Client: The target is a type II toxin-antitoxin system death-on-curing family toxin from Sphingobium.

Target sequence: MPSEIFWLQPDDVIELHESGLQAFGGPSGIRDANLLHSALVAPWQLHSYNGENDILKLALRLCLRIAKNHPFIDGNKRAALGSMIEFLNINGHDLDPFLDAELTSIKRDIAPGTTMLSDLIKRLAAGETTEEEAYDFLRTLLTPFEFAEEHQASGTDGT

Starting minibinder: MREKRLKPYLKRLRKKADPEEREFLEVFIKEFEKNGSFDPDFAIKFLRFFIIHRFGEHFPELR

The predicted pose of the binder on its target:
Amino acid sequence: MPSEIFWLQPDDVIELHESGLQAFGGPSGIRDANLLHSALVAPWQLHSYNGENDILKLALRLCLRIAKNHPFIDGNKRAALGSMIEFLNINGHDLDPFLDAELTSIKRDIAPGTTMLSDLIKRLAAGETTEEEAYDFLRTLLTPFEFAEEHQASGTDGT
Amino acid sequence: MREKRLKPYLKRLRKKADPEEREFLEVFIKEFEKNGSFDPDFAIKFLRFFIIHRFGEHFPELR
């Protein structure tokens, strides 16, 4: 039986984007509401019409479409990454920022102040990487969190 | 349904949270344990708080 998938609505992305502007600054506003709607529909279409059930692939499709469609005046990459994280979280997954930092610390040729994840989001927005390449990196950061609590509490050796 | 996925996530955030985040998380977790559920709109706002906090620590350059 397939798990129920929980989808983001336009207001979820708009509210997350506004929270990012409050914290980090930048001009507000939606540049094109149709592009925002299109970005939100894309992962649903991938699931419903193409049978995609991989939560990370659905989250990545959302991230890519927000980053490339540029629906906001500013903060589009932040909204893209934040929406991907929120989508993953409400569907039982997380991206590990501490592992991203560790992998970044051993990588040569990375710009100061950039992590592997932030660089990936910039390259997705610029059309400089593929969904397949992005997926391959992102799954190394992906952790399912509902297993750890339930298994540890029951006394099962399940790490 | 959102509740079933949010509770384990909030508990994981508590393990990784700094003291300020933990104080806010404890309010949510106590209400969930007392009532058996969260108000979904309130839980989502706390989720966004932790997403934004992590952006400040890990991705401050990203626009």

Consultant: All structures and binding outcomes here are computer predictions, not measurements.

Client: The first step changes the binder's Arg2 to Leu, Arg12 to His and Ile52 to Phe. On the target, Arg2 touches Phe6 and pairs with Asp12, Arg12 meets Phe145, and Ile52 lies against Leu16, Ser19 and Phe24.

Consultant: Computed binding goes up, making this the template for further mutations. Leu2 keeps target Phe6, His12 hydrogen-bonds to target Asp94, and Phe52 adds target Gly20. The ring may fill that shallow patch better, though the credit cannot be divided.

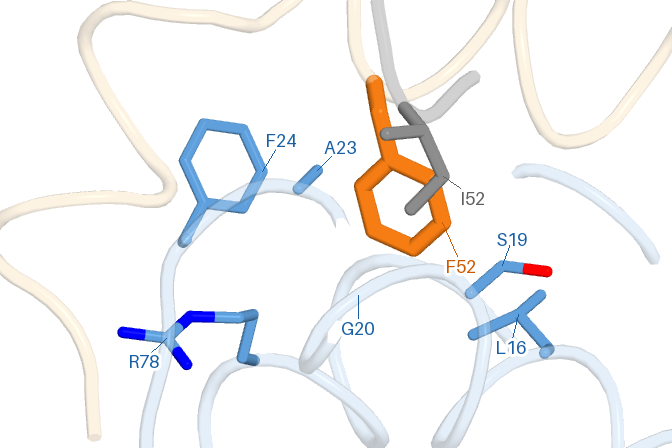
Ile52 to Phe, with the old side chain gray, the new one orange, and target residues including Leu16, Ser19, Gly20 and Phe24 blue. Throughout, dashed lines are the polar contacts of just the one model drawn; the text goes by what most predictions agree on, which may be fewer bonds.

Client: What about Arg54 to Trp? In the binder's third helix, this arginine forms a salt bridge with target Asp94 and touches target Pro97.

Consultant: The predicted effect is negative. Trp54 finds no lasting contact, and the binder's Arg5 and Tyr9 lose hydrogen bonds. A neutral ring probably cannot replace a positive charge beside that aspartate.

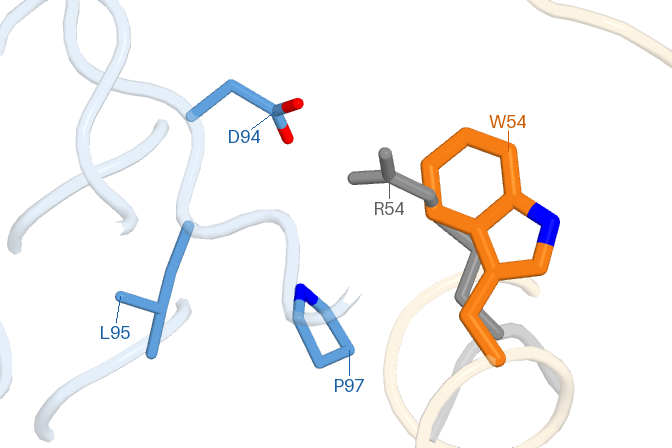
Arg54 to Trp, near target Asp94, Leu95 and Pro97.

Client: Next is Met1 to Ser, at the binder's tip, which has no steady hold on the target.

Consultant: Computed binding rises, and Ser1 joins the template. It only brushes target Phe6, while the distant binder His58 gains a hydrogen bond to target Pro97's backbone. The contacts offer no clear explanation.

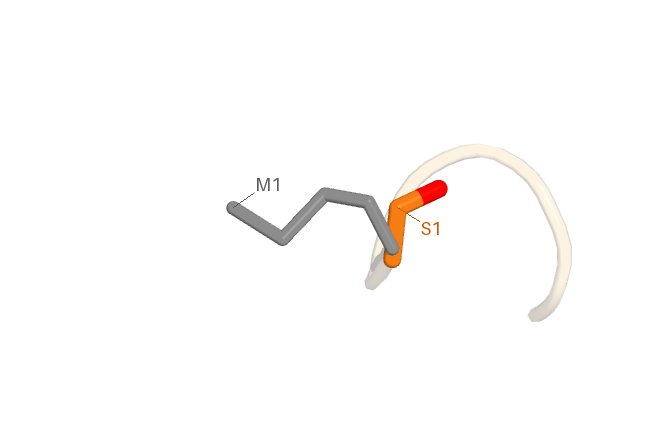
Met1 to Ser, with no target residue close enough to draw.

Client: And Leu47 to Val? This third-helix leucine rests against target Asn89.

Consultant: Computed binding goes down. Val47 loses that contact, and the binder's Tyr9 lets go of target Asp94. Valine may be too short, and its branching suits helices less well.

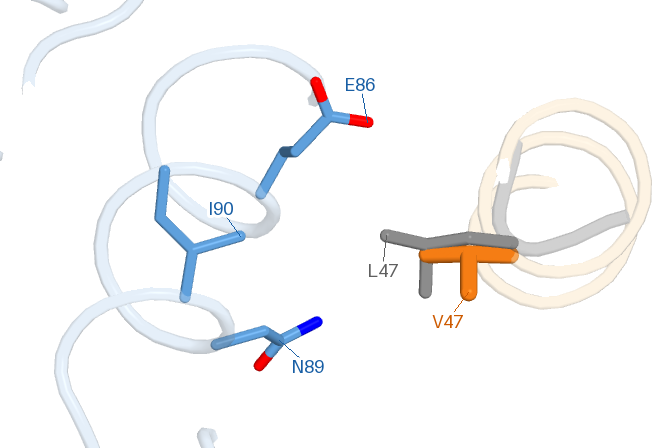
Leu47 to Val, near target Glu86, Asn89 and Ile90.

Client: Now Pro8 to Met with Phe52 to His. First-helix Pro8 touches target Phe145, and Phe52 covers target Leu16, Ser19, Gly20 and Phe24.

Consultant: The pair has a negative predicted effect. Met8 moves to target Gln152, while His52 keeps its neighbours and hydrogen-bonds to target Ser19. Weaker nonpolar packing at either position may outweigh that bond.

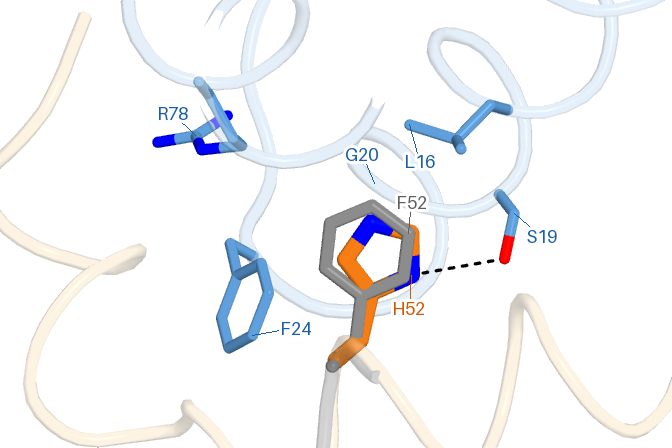
Phe52 to His, beside target Leu16, Ser19, Gly20 and Phe24.

Client: How about Arg5 to Val and Arg63 to Asn? Arg5 hydrogen-bonds to target Asn91 and the backbones of target Glu4 and Ile90. Terminal Arg63 pairs with target Asp74 and bonds to the adjoining backbone, but sits near the like-charged target Arg78.

Consultant: Predicted binding falls. Val5 touches target Phe6, Ile90 and Phe147 without hydrogen bonding, and Asn63 bonds to target Lys77 instead. Losing either arginine's polar links could be responsible.

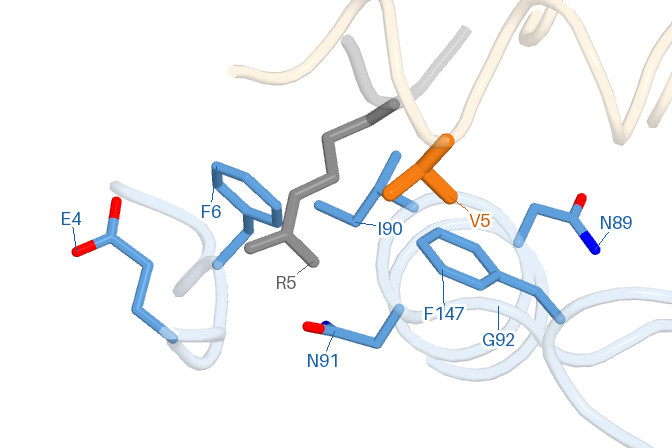
Arg5 to Val, near target Glu4, Phe6, Ile90, Asn91 and Phe147.

Client: Take His12 to Val, Leu47 to Thr and Arg63 to Tyr. These replace partners of target Asp94, Asn89 and Asp74, respectively.

Consultant: The predicted effect is strongly negative. The binder has no reliable placement, so its new contacts cannot be read. Disturbing three separate footholds may be too much.

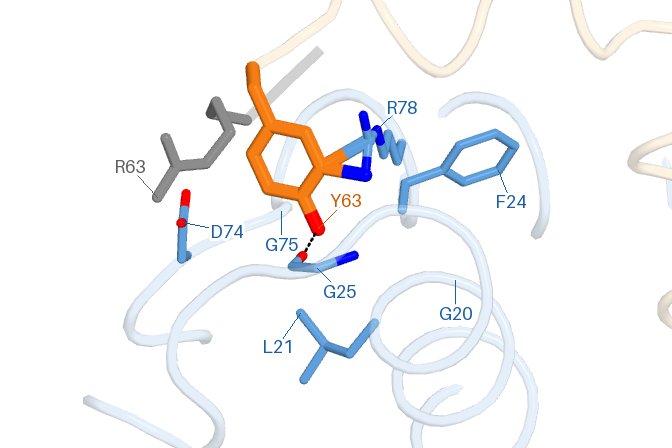
Arg63 to Tyr, with target Phe24, Asp74, Gly75 and Arg78.

Client: Then His58 to Ile and Pro60 to Lys, late in the third helix. His58 hydrogen-bonds to target Pro97's backbone and Thr115 and touches target Leu117. Pro60 meets target Phe24.

Consultant: The predicted effect is positive, and both enter the template. Ile58 nestles against target Thr114, Leu117 and Ser118, Lys60 keeps target Phe24, and binder Arg54 gains a salt bridge with target Asp96. Nonpolar packing could help, as could removing a proline from the helix.

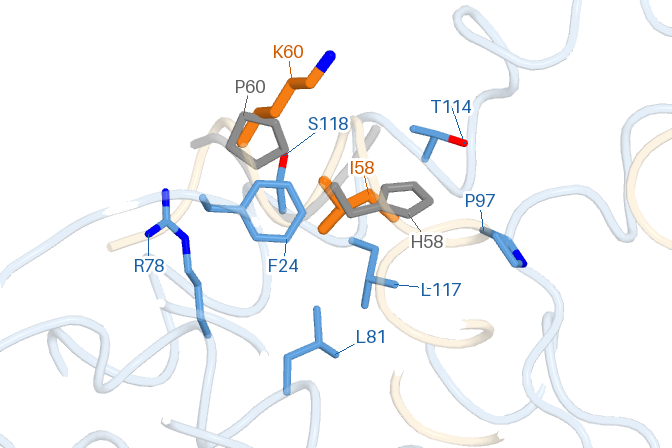
His58 to Ile and Pro60 to Lys, with target Phe24, Thr114, Leu117 and Ser118.

Client: What of Pro8 to Asn, Ile58 to Val and Glu61 to Ser? Pro8 now touches target Phe145 and Phe147, Ile58 sits by target Leu117, and Glu61 hydrogen-bonds to target Ser118.

Consultant: Together they lower computed binding. Asn8 only grazes target Phe145, Val58 shifts toward target Leu81 and Thr115, and Ser61 bonds to target Ser118 and Lys122. Reduced contact with the aromatic rings is one possible cause.

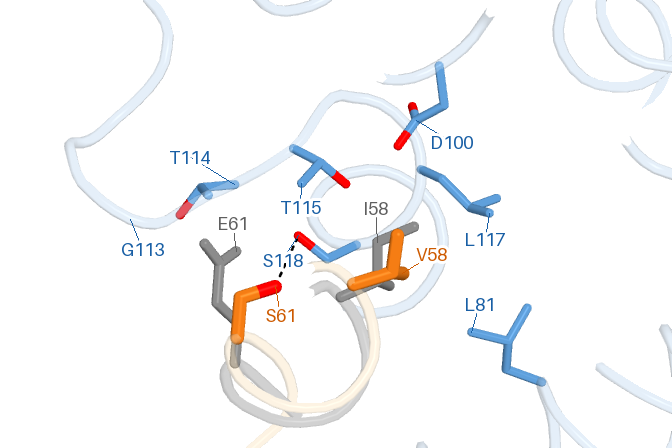
Ile58 to Val and Glu61 to Ser, near target Leu81, Thr115, Leu117 and Ser118.

Client: And Pro8 to Asn alone, beside those two target phenylalanines?

Consultant: Computed binding drops. Asn8 keeps target Phe145 but loses Phe147, and binder Arg54 parts from target Asp96. Proline's compact nonpolar ring seems to suit the aromatic pair better than a polar amide does.

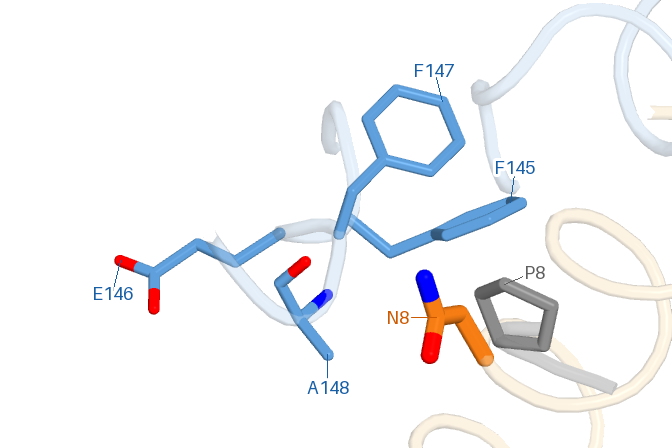
Pro8 to Asn, beside target Phe145 and Phe147.

Client: Next come Lys16 to Asp, Glu21 to Asp and Leu47 to Phe. Of these binder residues, only Leu47 steadily touches the target, at Asn89.

Consultant: Computed binding goes down sharply. Neither aspartate makes steady contact, while Phe47 adds target Glu86 and binder Ile44 loses it. Crowding, or helices weakened by aspartate, might contribute, but the contacts hardly explain so large a fall.

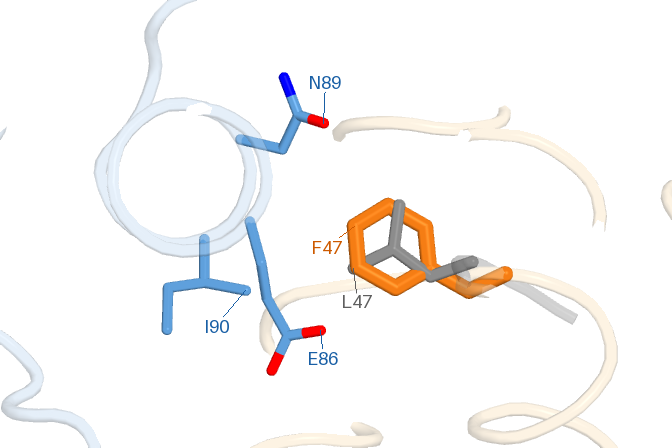
Leu47 to Phe, near target Glu86, Asn89 and Ile90.

Client: Consider Val27 to Glu, Ile44 to Leu and Glu61 to Ser. Second-helix Val27 has no regular target partner, Ile44 touches target Glu86, and Glu61 bonds to target Ser118.

Consultant: The predicted effect is about neutral, so the template stands. Glu27 stays clear, Leu44 skims target Asp12, Glu86 and Ile90, and Ser61 keeps its bond while its backbone reaches target Lys122. These positions seem tolerant, unless effects cancel.

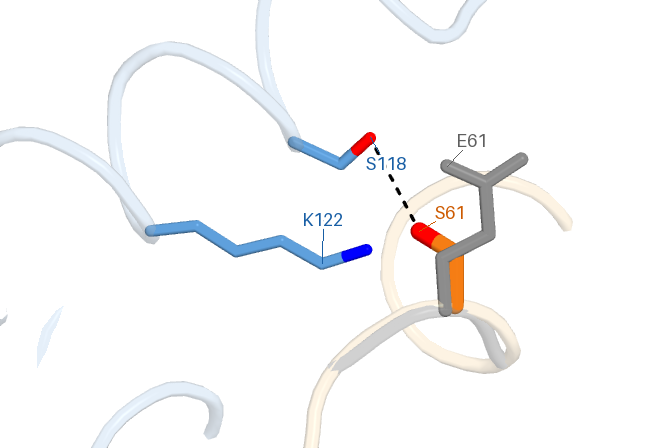
Glu61 to Ser, beside target Ser118 and Lys122.

Client: What does Glu61 to Ser do by itself, given the glutamate's bond to target Ser118?

Consultant: Computed binding is essentially unchanged, and Glu61 stays. Ser61 gives up target Ser118 and makes a backbone hydrogen bond to target Lys122, so the original bond looks replaceable.

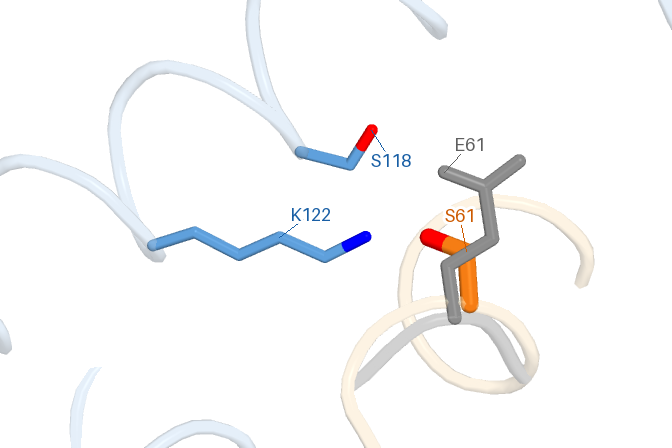
Glu61 to Ser as a single mutation, with target Ser118 and Lys122.

Client: Now Ile51 to Ser, Phe52 to Ile and Phe55 to Val, along the third helix. On the target, Ile51 meets Ile85 and Glu86, Phe52 covers the Leu16 patch, and Phe55 contacts Ile85, Leu95, Pro97 and Leu117.

Consultant: The effect on predicted binding is negative. Ser51 scarcely reaches target Ile85, Ile52 loses target Leu16 and Gly20, and Val55 retains only target Pro97. The smaller side chains probably leave this hydrophobic surface underfilled.

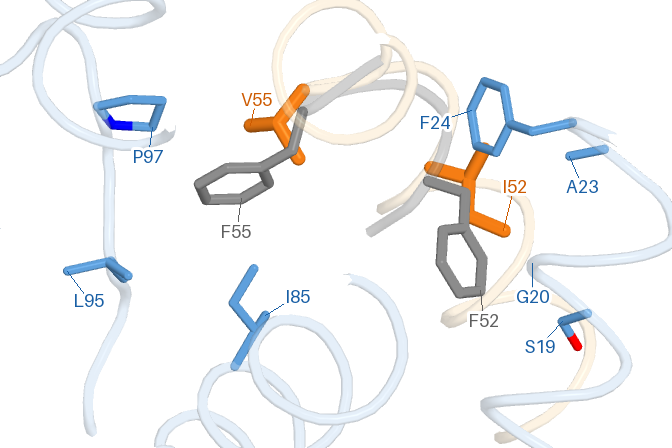
Phe52 to Ile and Phe55 to Val, with target Ser19, Phe24, Ile85, Leu95 and Pro97.

Client: How do Arg5 to Val and Ile58 to Val fare? Arg5 bonds to target Glu4, Ile90 and Asn91, while Ile58 touches target Thr114, Leu117 and Ser118.

Consultant: Computed binding declines. Val5 keeps nonpolar contacts but no hydrogen bonds, Val58 shifts toward target Leu81, and binder Arg54 loses target Leu95 and Asp96. The missing polar links may explain it.

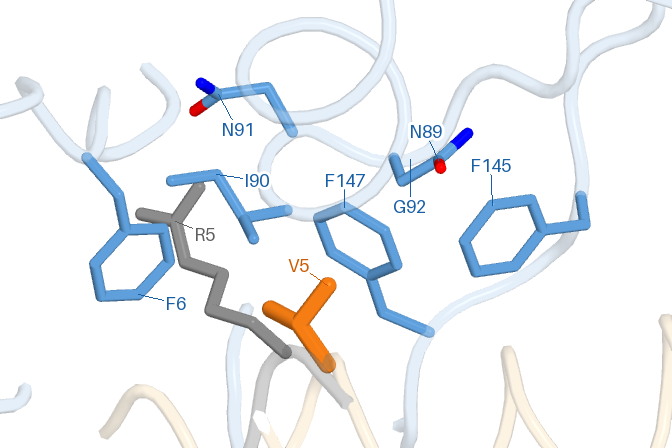
Arg5 to Val, near target Phe6, Ile90, Asn91 and Phe147.

Client: And Lys4 to Arg, Arg5 to Val and Glu61 to Ser? Lys4 just brushes target Phe147, Arg5 has those hydrogen bonds, and Glu61 meets target Ser118.

Consultant: Again the predicted effect is negative. Arg4 reaches target Glu150, Val5 lies among target Ile90, Phe145 and Phe147, and Ser61 bonds to target Lys122. Ser61 alone is neutral and every Val5 design does worse, which implicates Val5 without isolating it.

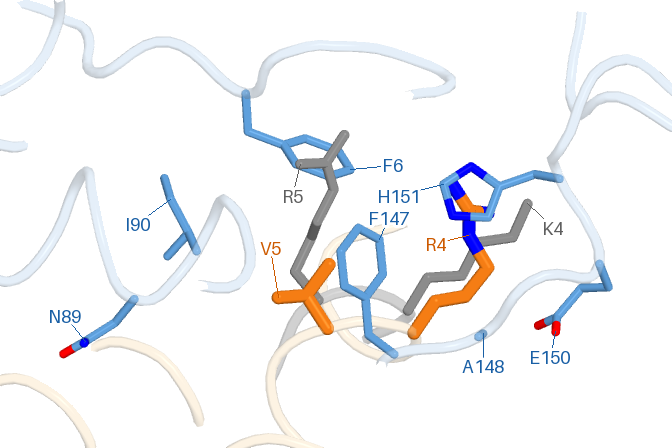
Lys4 to Arg and Arg5 to Val, near target Ile90, Phe147 and Glu150.

Client: What about Leu6 to Pro and Arg54 to Lys? Leu6 lightly touches target Ile90, and Arg54 bonds to target Asp94, Asp96 and Leu95's backbone.

Consultant: The predicted loss is large. Pro6 has no steady contact, Lys54 keeps target Asp94 and Leu95 but not Asp96, and binder Arg5 sheds hydrogen bonds. Proline may distort the first helix, and lysine may span the aspartates less well.

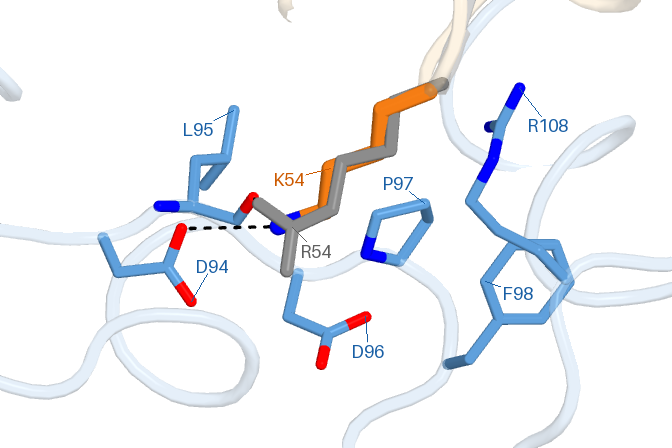
Arg54 to Lys, beside target Asp94, Leu95 and Asp96.

Client: Then Pro8 to Asn, by target Phe145 and Phe147, with Phe52 to Tyr, on the target's Leu16 patch.

Consultant: Computed binding goes down. Asn8 loses target Phe147, while Tyr52 keeps the patch and hydrogen-bonds to target Leu16's backbone. Asn8 is unfavorable alone, so tyrosine's own effect remains open.

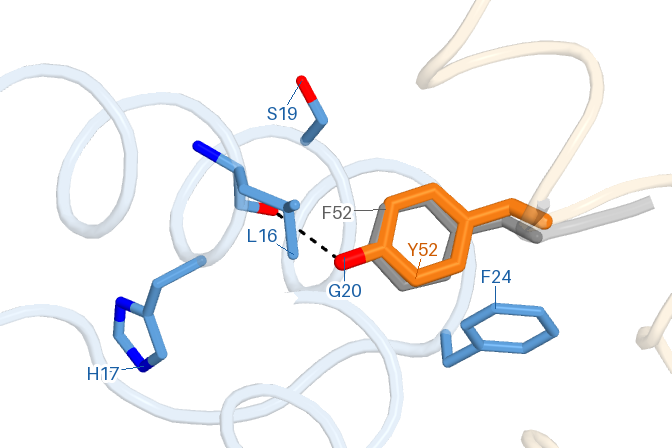
Phe52 to Tyr, with target Leu16, Ser19, Gly20 and Phe24.

Client: Take Leu47 to Phe, Phe55 to Asn and Lys60 to Arg. On the target, Leu47 meets Asn89, Phe55 sits among Ile85, Leu95, Pro97 and Leu117, and Lys60 touches Phe24.

Consultant: The predicted effect is negative. Phe47 adds target Glu86 and Arg60 keeps target Phe24, but Asn55 only skims target Ile85 and Pro97. A small polar residue likely suits that greasy pocket poorly, though Phe47 may also cost something.

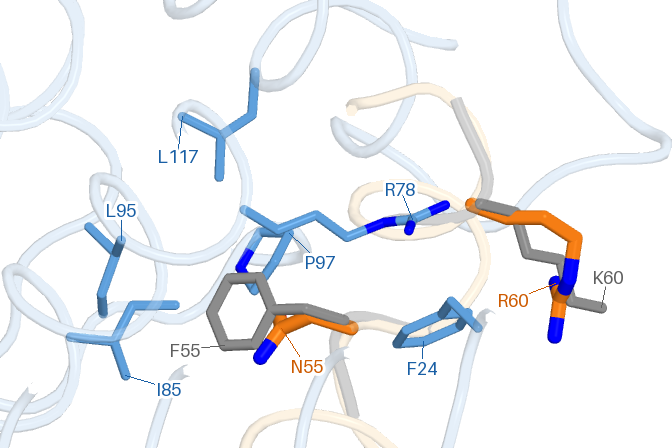
Phe55 to Asn and Lys60 to Arg, with target Phe24, Ile85, Leu95, Pro97 and Leu117.

Client: Which design comes out best?

Consultant: The template carrying Met1 to Ser, Arg2 to Leu, Arg12 to His, Ile52 to Phe, His58 to Ile and Pro60 to Lys. Its predicted binding is far better than the start's, and its modelled interface is confident.

Final sequence: SLEKRLKPYLKHLRKKADPEEREFLEVFIKEFEKNGSFDPDFAIKFLRFFIFHRFGEIFKELR

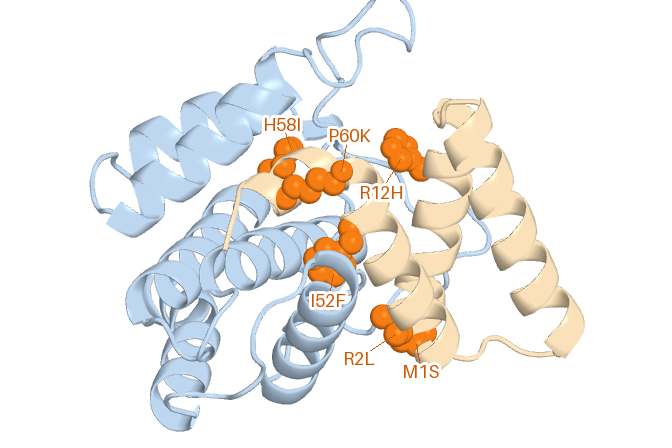
The final complex, with the target pale blue, the binder pale orange and side chains that differ from the start as orange spheres.

Client: So what does this target want from a binder?

Consultant: The predictions favor a large hydrophobic face on the binder's third helix. Phe52 covers target Leu16 to Phe24, while Ile51, Phe55 and Ile58 line the surface around target Ile85 and Leu117. Binder Phe59 and Leu62, both untested, extend it to target Leu81.

Positive charges flank that face: binder Arg54 against target Asp94 and Asp96, and the untested Arg48 against target Asp12, Glu15 and Glu86. On the first helix, the predictions favor hydrogen-bonding side chains, with Arg5 at target Asn91 and Tyr9 and His12 at target Asp94, plus compact Pro8 against target Phe145 and Phe147. Binder position 47 does best with leucine, while 61 accepts glutamate or serine.

The clearest mutations to avoid, each unfavorable alone in the predictions, are Arg54 to Trp, Leu47 to Val and Pro8 to Asn. Combined mutations also argue against shrinking Phe55, removing Arg5 or putting proline at binder position 6.